# Tuning an antibody Fv against an iron-dependent repressor

The surface this Fv covered on the Ruminococcus iron-dependent repressor ran from a lysine-bearing helix, through an acidic loop and a short strand, to a second helix. It mixed small hydrophobic patches with charges of both signs.

Target sequence: MLTEPQKKYLITIYLLGQNGERVRTTDIADYLHVAKASAVKMCKKLIAEELIIKEPYRQITLTQKGVSEANGLFTPCVIIQEHLVSKIGLTAEKAGEISMLIASCADEETVEQIVSYALSQK

Starting Fv: VH: QVQLVQSGAEVKKPGASVKVSCKASGYTFTDSFIHWVRQAPGQGLEWMGRIYADLGDTKYAPRLQDRVTMTRDTSTSTVYMELSSLRSEDTAVYYCARALIGEDRTIDVWGQGTTVTVSS VL: DVVMTQSPLSLPVTLGQPASISCKSSQSLQGHRGWYSLNWFQQRPGQSPRRLIYKGSNRDSGVPDRFSGSGSGTDFTLKISRVEAEDVGVYYCMQDWYDPKTFGQGTRLEIK

Predicted starting complex, target first:
């Protein structure tokens, strides 16, 4: 079972690596507003779970298992974010922060309920 | 030159424990997983588990998880595999094998093997 | 546990002739992006295993080009285009996608 920080990191790596962008540990630290040492420590835990690969020059790549896990977390995140923008009127930035928090912190059942509600609304 | 050098052969009685060492050299030890694979006489290969050399995190084959313990010492670049409550069925050659955490991530280099014989 | 089934288990081959070894998994080894978590090892008599093929079809450094791996999903093949005397040994496939990692039973290649 992935911890809340592990989920947050996976979503972040998936997001930052979209469109083939290179992702470095420092990019993750900057995005999450955490110390570089904290990002390094968490990335080692993700390597231990076989979810990421450490490439030369501190680059990070999701493994096939990592992509699967990250995609499962990211899809709810996107659905919730779009709902918050379109129906509640939050800025894209604030909606992104809140959707990340929900996707990483809430249990799977609760996230599913929120997603189901969001999808039932036009 | 990448090498995995294992400790010498062991003869044990049923119920005892054995601890096999595997010393890595020629690469950055903490950039690897070390797997343990055993081979009973005339039989195929059985994966026992692996350890992440940096953090010491382990995964064990369910069949062995109650009896196997893997540890490492980063200061000596050495992994240890301990198998307890030995049975005659545990008679085998025990291999350590490296997998880098990088691009290919598969087992690529094997140790020379350690023969463990369990007999009364 | 994912079962890896090799065939044949015994493979006598005339020198210079091709050899083909099948490995079938009980579950697909392809993930979302078509990666193959299937590897091949050679164990010569009295020696440790040696990696031949990784990720389905990539030859390891120093492995002759007469060795090739192919396949997808659940069905994989190791081919030797021209068997040489040094090819005698046991060949194992291995999957490393699912835990526990599992090997095929092995295929013993011999010169007849």
């Amino acid at each position: 079972m992935l911890t809340e920080p592990q989920k947050k990191y996976l979503i972040t790596i998936y997001l930052l690596g979209q469109n083939g962008e290179r992702v470095r540990t420092t990019d993750i630290a900057d995005y999450l507003h955490v110390a570089k040492a904290s990002a390094v420590k968490m990335c080692k835990k993700l390597i231990a779970e076989e979810l990421i690969i450490k490439e030369p020059y501190r680059q990070i790549t999701l493994t096939q298992k990592g992509v699967s896990e990250a995609n499962g977390l990211f899809t709810p995140c996107v659905i919730i974010q779009e709902h918050l923008v379109s129906k509640i009127g939050l800025t894209a930035e604030k909606a992104g922060e809140i959707s990340m928090l929900i996707a990483s912190c809430a249990d799977e059942e609760t996230v599913e309920q929120i997603v189901s509600y969001a999808l039932s609304q036009k | 030159q990448v090498q995995l050098v294992q400790s010498g052969a062991e003869v044990k009685k049923p119920g005892a424990s054995v601890k096999v060492s595997c010393k890595a050299s020629g690469y950055t030890f903490t950039d690897s997983f070390i797997h343990w694979v055993r081979q009973a006489p005339g039989q195929g290969l059985e994966w026992m588990g692996r350890i992440y050399a940096d953090l010491g995190d382990t995964k064990y084959a369910p069949r062995l998880q109650d009896r196997v313990t893997m540890t490492r010492d980063t200061s000596t670049s050495t992994v240890y595999m301990e198998l307890s409550s030995l049975r005659s069925e545990d008679t085998a050659v025990y291999y350590c094998a490296r997998a880098l955490i990088g691009e290919d991530r598969t087992i690529d280099v094997w140790g020379q093997g350690t023969t463990v014989t369990v007999s009364s | 546990d994912v079962v890896m089934t090799q065939s044949p288990l015994s493979l006598p081959v005339t020198l210079g002739q091709p050899a083909s070894i099948s490995c079938k998994s009980s579950q697909s080894l392809q993930g979302h992006r078509g990666w193959y978590s299937l590897n091949w090892f050679q164990q010569r008599p009295g020696q440790s295993p040696r990696r031949l093929i990784y990720k389905g079809s990539n030859r390891d450094s120093g492995v002759p080009d007469r060795f090739s791996g192919s396949g997808s999903g659940t069905d994989f093949t190791l081919k030797i285009s021209r068997v040489e005397a040094e090819d005698v040994g046991v060949y194992y496939c291995m999957q490393d996608w699912y835990d526990p990692k599992t090997f095929g039973q092995g295929t013993r290649l011999e010169i007849k």

No structure or affinity was measured; every pose and outcome here is a prediction. Numbering is sequential along each chain, with binder residues marked VH or VL. Each variant was built on and compared with the working design, meaning the best one so far.

## 1. VH Y52V

VH Y52, in CDR-H2, rested against target K44, I47 and A48. The Y52V variant, modelled in complex with the target, was seemingly a far weaker binder. No reliable pose emerged, but valine was probably too short to cover the helix as the ring had.

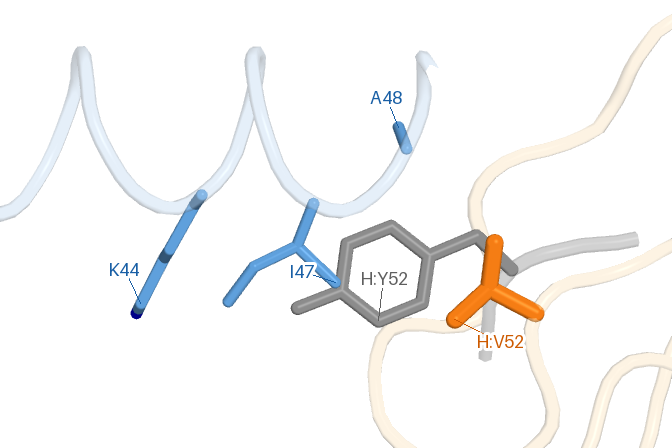
VH Y52V near target K44, I47 and A48, with the old side chain gray, the new one orange and target residues blue. Throughout, dashed lines are the polar contacts of just the one model drawn; the text goes by what most predictions agree on, which may be fewer bonds.

## 2. VH Y52E + D57S

The same tyrosine became glutamate, while VH D57, which lay against target A48, became serine. The pair seemed to hurt predicted binding badly, and the complex could not be placed confidently. Losing the ring was a plausible cause, though the two replacements were not separated.

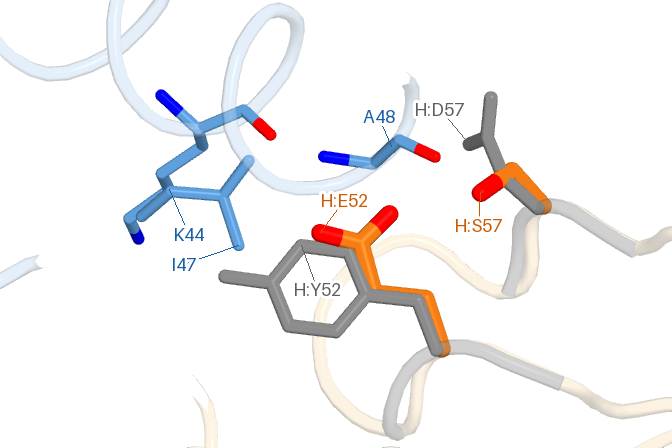
VH Y52E + D57S laid onto the working design's pose, beside target K44, I47 and A48.

## 3. VH D57N

This replacement turned the carboxylate next to target A48 into an amide. With D57N, the Fv ended up binding worse in the prediction. There was no dependable pose, and the old contact with an alanine did not explain the loss.

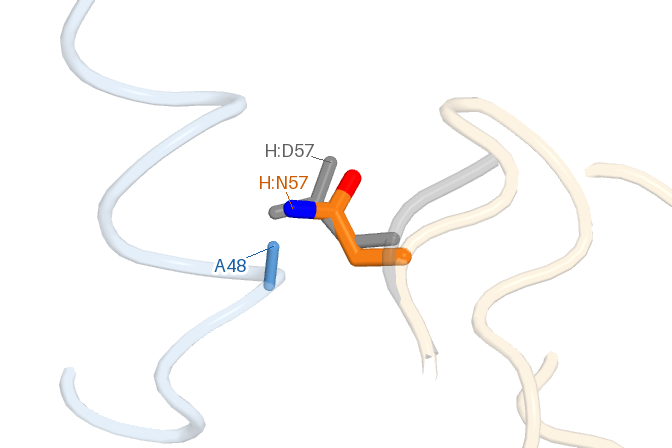
VH D57N beside target A48.

## 4. VH R50V + K59Y

Both CDR-H2 residues formed salt bridges with target E50, and VH R50 also hydrogen-bonded to the backbone of target A48. The modelled double variant appeared to be a much weaker binder. Its docking was uncertain, but removing two positive partners of one glutamate likely cost it a polar anchor.

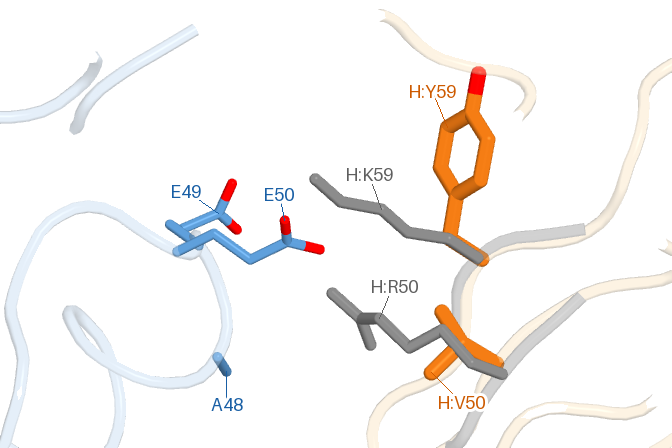
VH R50V + K59Y overlaid on the working design's pose, with target A48, E49 and E50.

## 5. VH R50K + D54Y + E103D

Alongside the arginine, this changed VH D54, salt-bridged to target K44, and VH E103, which sat near the like-charged target E55. The combination seemed to damage computed binding severely and gave no trustworthy pose. Lysine may not have reproduced arginine's hydrogen bonding, and tyrosine could not keep the aspartate's salt bridge, but neither effect was isolated.

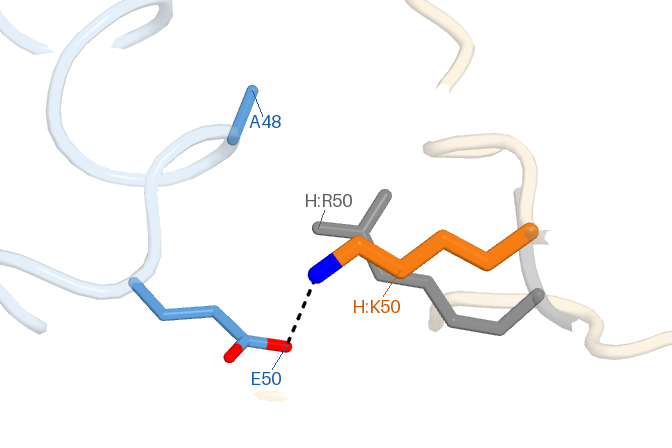
VH R50K with target A48 and E50.

## 6. VH F33T + L55D + I101V

All three residues pressed on the first helix: VH F33 on target I47 and A48, VH L55 on target K44 and K45, and VH I101 on target I47, plus K54 in the strand. With this trio, predicted binding ended up far worse. The new contacts were unresolved; shrinking three hydrophobic side chains probably gave up too much packing.

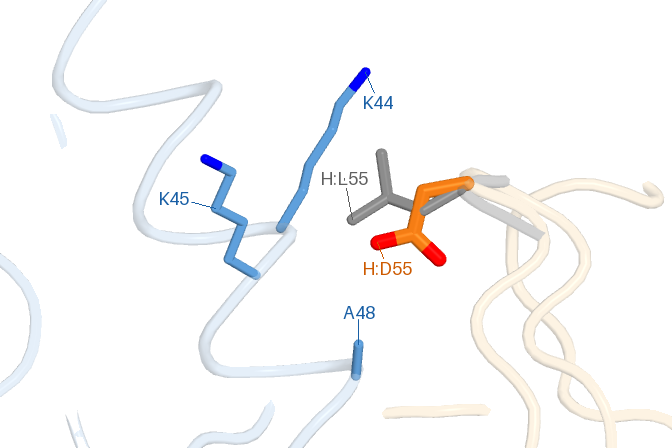
VH L55D placed on the working design's pose, near target K44, K45 and A48.

## 7. VH R50F

Here only the arginine linking target E50 and the A48 backbone was replaced. In the model, R50F was seemingly a far weaker binder. No convincing pose was found. Phenylalanine offers neither charge nor a hydrogen-bond donor, which suggested that bulk alone could not fill this role.

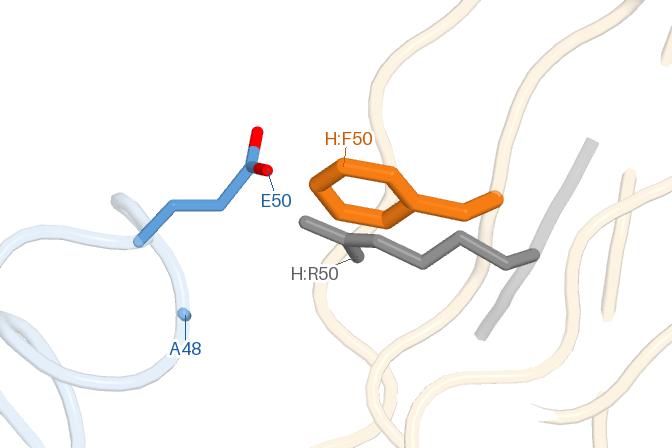
VH R50F beside target A48 and E50.

## 8. VH L55H + VH G102S + VL D99I

VH L55 contacted target K44 and K45, VH G102 grazed target I53 and K54, and VL D99 lay near the similarly negative target E50. Together, the replacements seemed to hurt predicted binding greatly, leaving the pose unsettled. Histidine may have suited the lysines' aliphatic stems less than leucine, though any of the three could have been responsible.

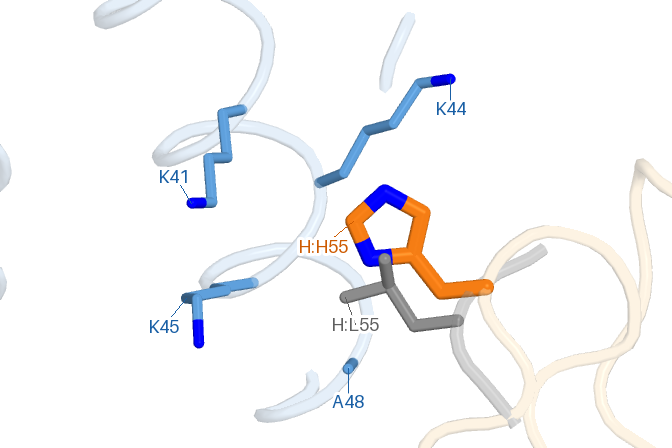
VH L55H among target K41, K44, K45 and A48.

## 9. VH E103A + VL G34L

VH E103 was close to target E55, while VL G34 just brushed target Q64. As for this pair, the Fv ended up with worse computed binding and no clear pose. Removing a like charge ought to be harmless, so leucine may have strained CDR-L1, but the contacts did not settle the matter.

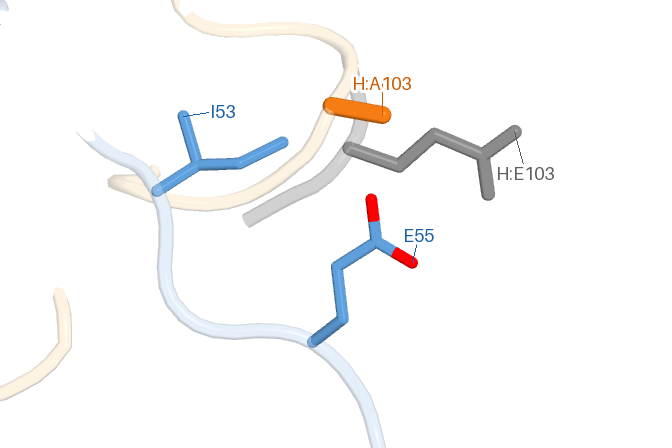
VH E103A near target I53 and E55.

## 10. VH D57S + R105L

VH D57 sat on target A48, and VH R105, in CDR-H3, lay across target I53 and T63. Modelled with the target, this variant was seemingly a stronger binder, and it became the working design.

VH S57 only skimmed target A48, VH L105 packed against target E50 and I53, and VH F33 gained contact with target E50. Leucine plausibly fitted beside the isoleucine better than a long, charged arginine, although the credit belonged to the pair.

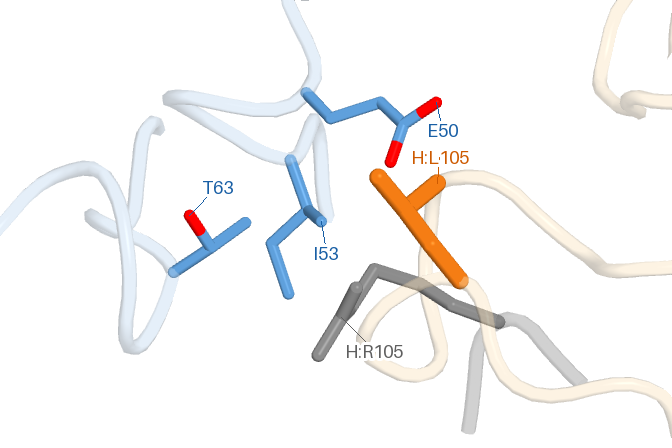
VH R105L with target E50, I53 and T63.

## 11. VL Y36V

VL Y36, in CDR-L1, made only glancing contact with target Q64. Y36V seemed not to matter for predicted binding and was not kept. Valine had no consistent target contact, VL H32 gained a backbone hydrogen bond to target Q64, and VH K59 came near the like-charged target K65. The ring apparently contributed little.

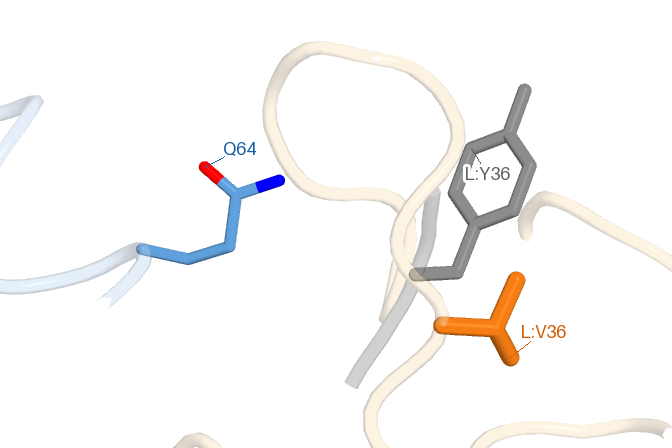
VL Y36V near target Q64.

## 12. VH R50I + VL D99T

Both residues neighboured target E50, the arginine as a salt-bridge partner and the aspartate as a like charge. With both replaced, modelled binding ended up far worse. The geometry was uncertain, but any relief from repulsion probably could not make up for losing the arginine.

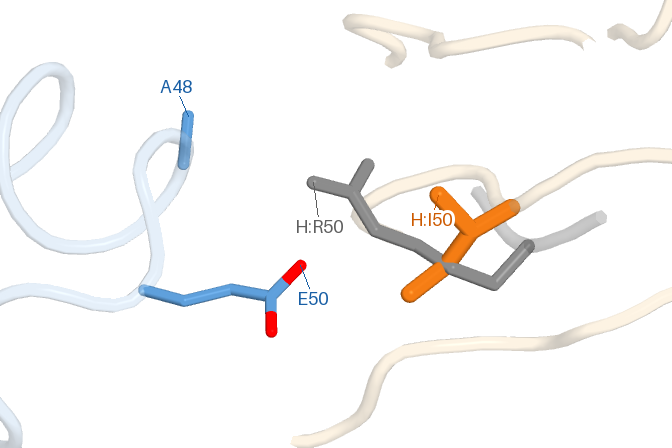
VH R50I beside target A48 and E50.

## 13. VL G31I

In the working design, VL G31 lightly touched target Q64. The G31I variant looked like a weaker binder in the model. Isoleucine made the same marginal contact, so the contacts did not explain the drop; perhaps the loop needed glycine's backbone freedom.

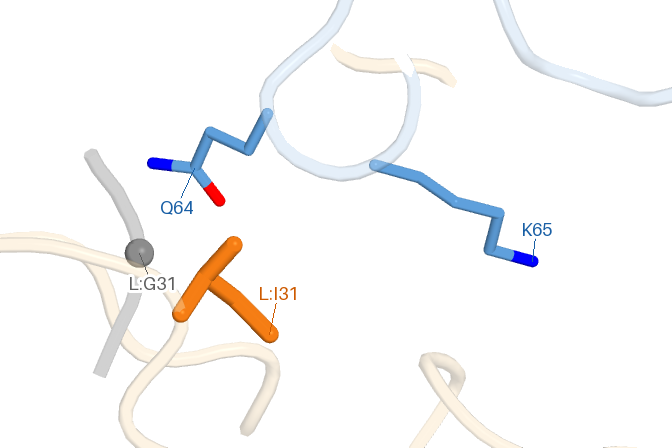
VL G31I near target Q64 and K65.

## 14. VH D54W + VL G31L

VH D54 packed and paired with target K44, and VL G31 sat at the edge of target Q64. These replacements seemed to hurt predicted binding sharply, and no firm pose remained. The lost salt bridge and the added bulk at the glycine could both have contributed.

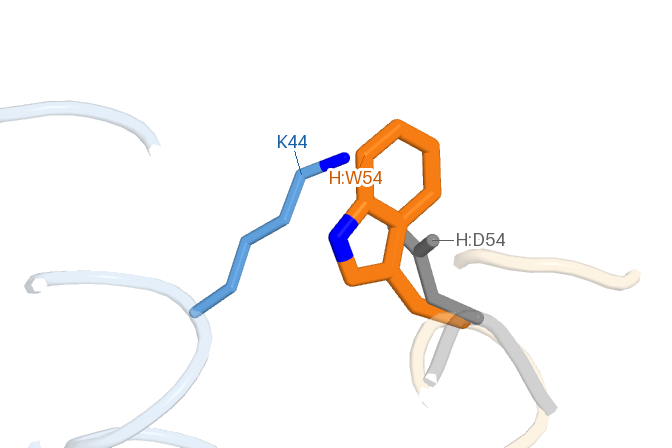
VH D54W superimposed on the working design's pose, next to target K44.

## 15. VH Y52K + VL S37G

VH Y52 now covered target I47 and A48, and VL S37 hydrogen-bonded to target Q64. As for this combination, computed binding ended up much worse. Without a reliable pose, the likeliest reading was that the ring was missed again, possibly compounded by losing the serine's hydrogen bond.

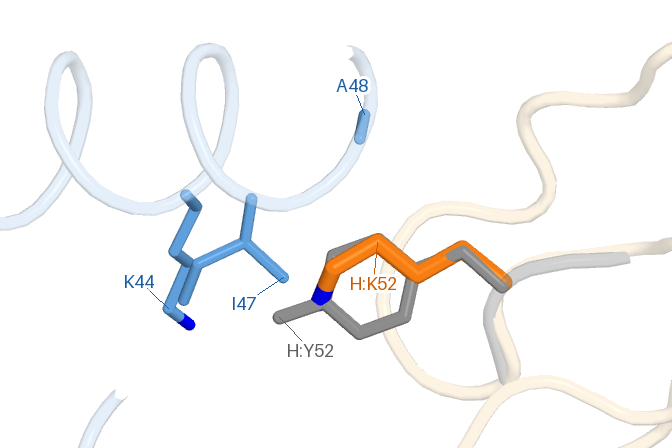
VH Y52K laid onto the working design's pose, with target K44, I47 and A48.

## 16. VL H32I + W35D + Y36V

In CDR-L1, VL H32 leaned on target V67, VL W35 lay against target Q64, and VL Y36 grazed that glutamine. The modelled triple variant was seemingly a stronger binder, so all three replacements joined the working design.

VL I32 reached target V67 and N71, and VL R33 also met target V67. VL D35 kept the packing on target Q64, which VL V36 scarcely touched, while VL W97 lost its backbone hydrogen bond to target K65. Better nonpolar packing around the target valine was a plausible reason. Y36V alone had looked neutral, pointing to the other two replacements without separating them.

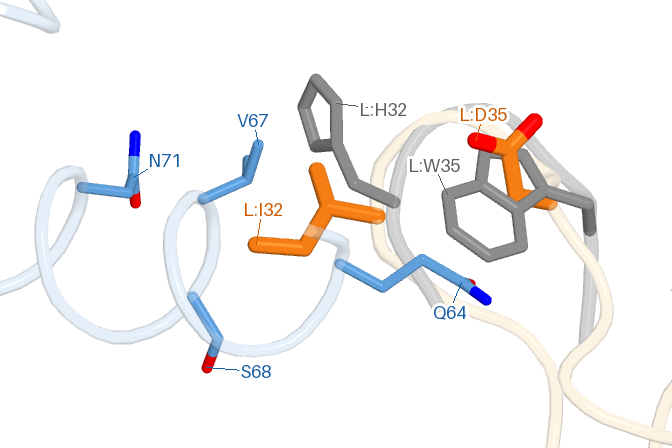
VL H32I + W35D with target Q64, V67, S68 and N71.

## 17. VH G102T

VH G102, in CDR-H3, made faint contact with target I53, K54 and E55. G102T seemed to help predicted binding and was carried forward.

Threonine packed against target K54. Salt bridges appeared from VH D31 to target K54 and from VH K59 to target E49, and VL W97 regained its backbone hydrogen bond to target K65. A small branched side chain may have filled a gap and steadied the loop against the strand.

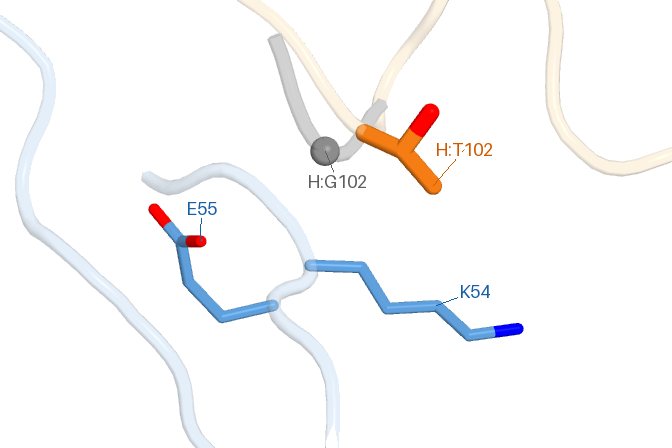
VH G102T beside target K54 and E55.

## The best design and what the target favored

The best design carried VH D57S + G102T + R105L and VL H32I + W35D + Y36V. It was predicted to bind far better than the start, with moderate confidence in the modelled interface.

Final Fv: VH: QVQLVQSGAEVKKPGASVKVSCKASGYTFTDSFIHWVRQAPGQGLEWMGRIYADLGSTKYAPRLQDRVTMTRDTSTSTVYMELSSLRSEDTAVYYCARALITEDLTIDVWGQGTTVTVSS VL: DVVMTQSPLSLPVTLGQPASISCKSSQSLQGIRGDVSLNWFQQRPGQSPRRLIYKGSNRDSGVPDRFSGSGSGTDFTLKISRVEAEDVGVYYCMQDWYDPKTFGQGTRLEIK

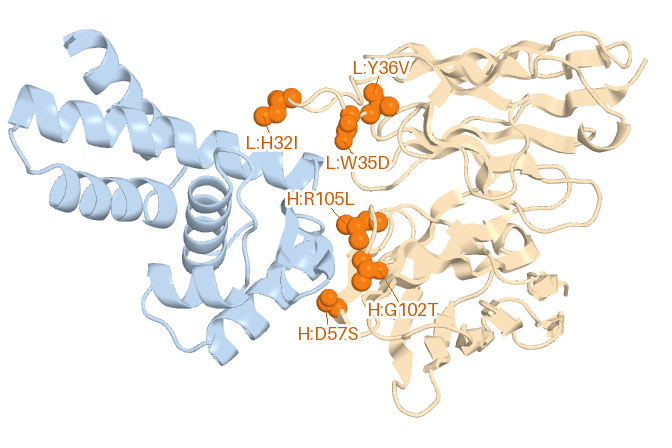
The whole final complex, with the target pale blue, the binder pale orange and side chains that differ from the start as orange spheres.

Around the first helix and loop, the predictions favored arginine at VH 50, engaging target E50 and the A48 backbone, and tyrosine's ring at VH 52, over target I47 and A48. Single replacements supported both. VH K59 and VL K101 added positive charge around target E50, VH D54 paired with target K44, and VH F33, L55 and I101 supplied hydrophobic packing, though none of these was tested alone.

Along the strand, the predictions favored compact, uncharged side chains: threonine at VH 102 and, in combination with VH S57, leucine at VH 105. On the second helix, they favored a CDR-L1 with isoleucine at VL 32 over target V67 and aspartate at VL 35 beside target Q64, while VL W97 covered target Q64, K65 and S68.

The models argued against replacing VH R50 or Y52, shrinking several hydrophobic contacts at once, and putting asparagine at VH 57 or bulk at VL 31. Large aromatics at VH 54 also fared poorly, though only combinations were tried.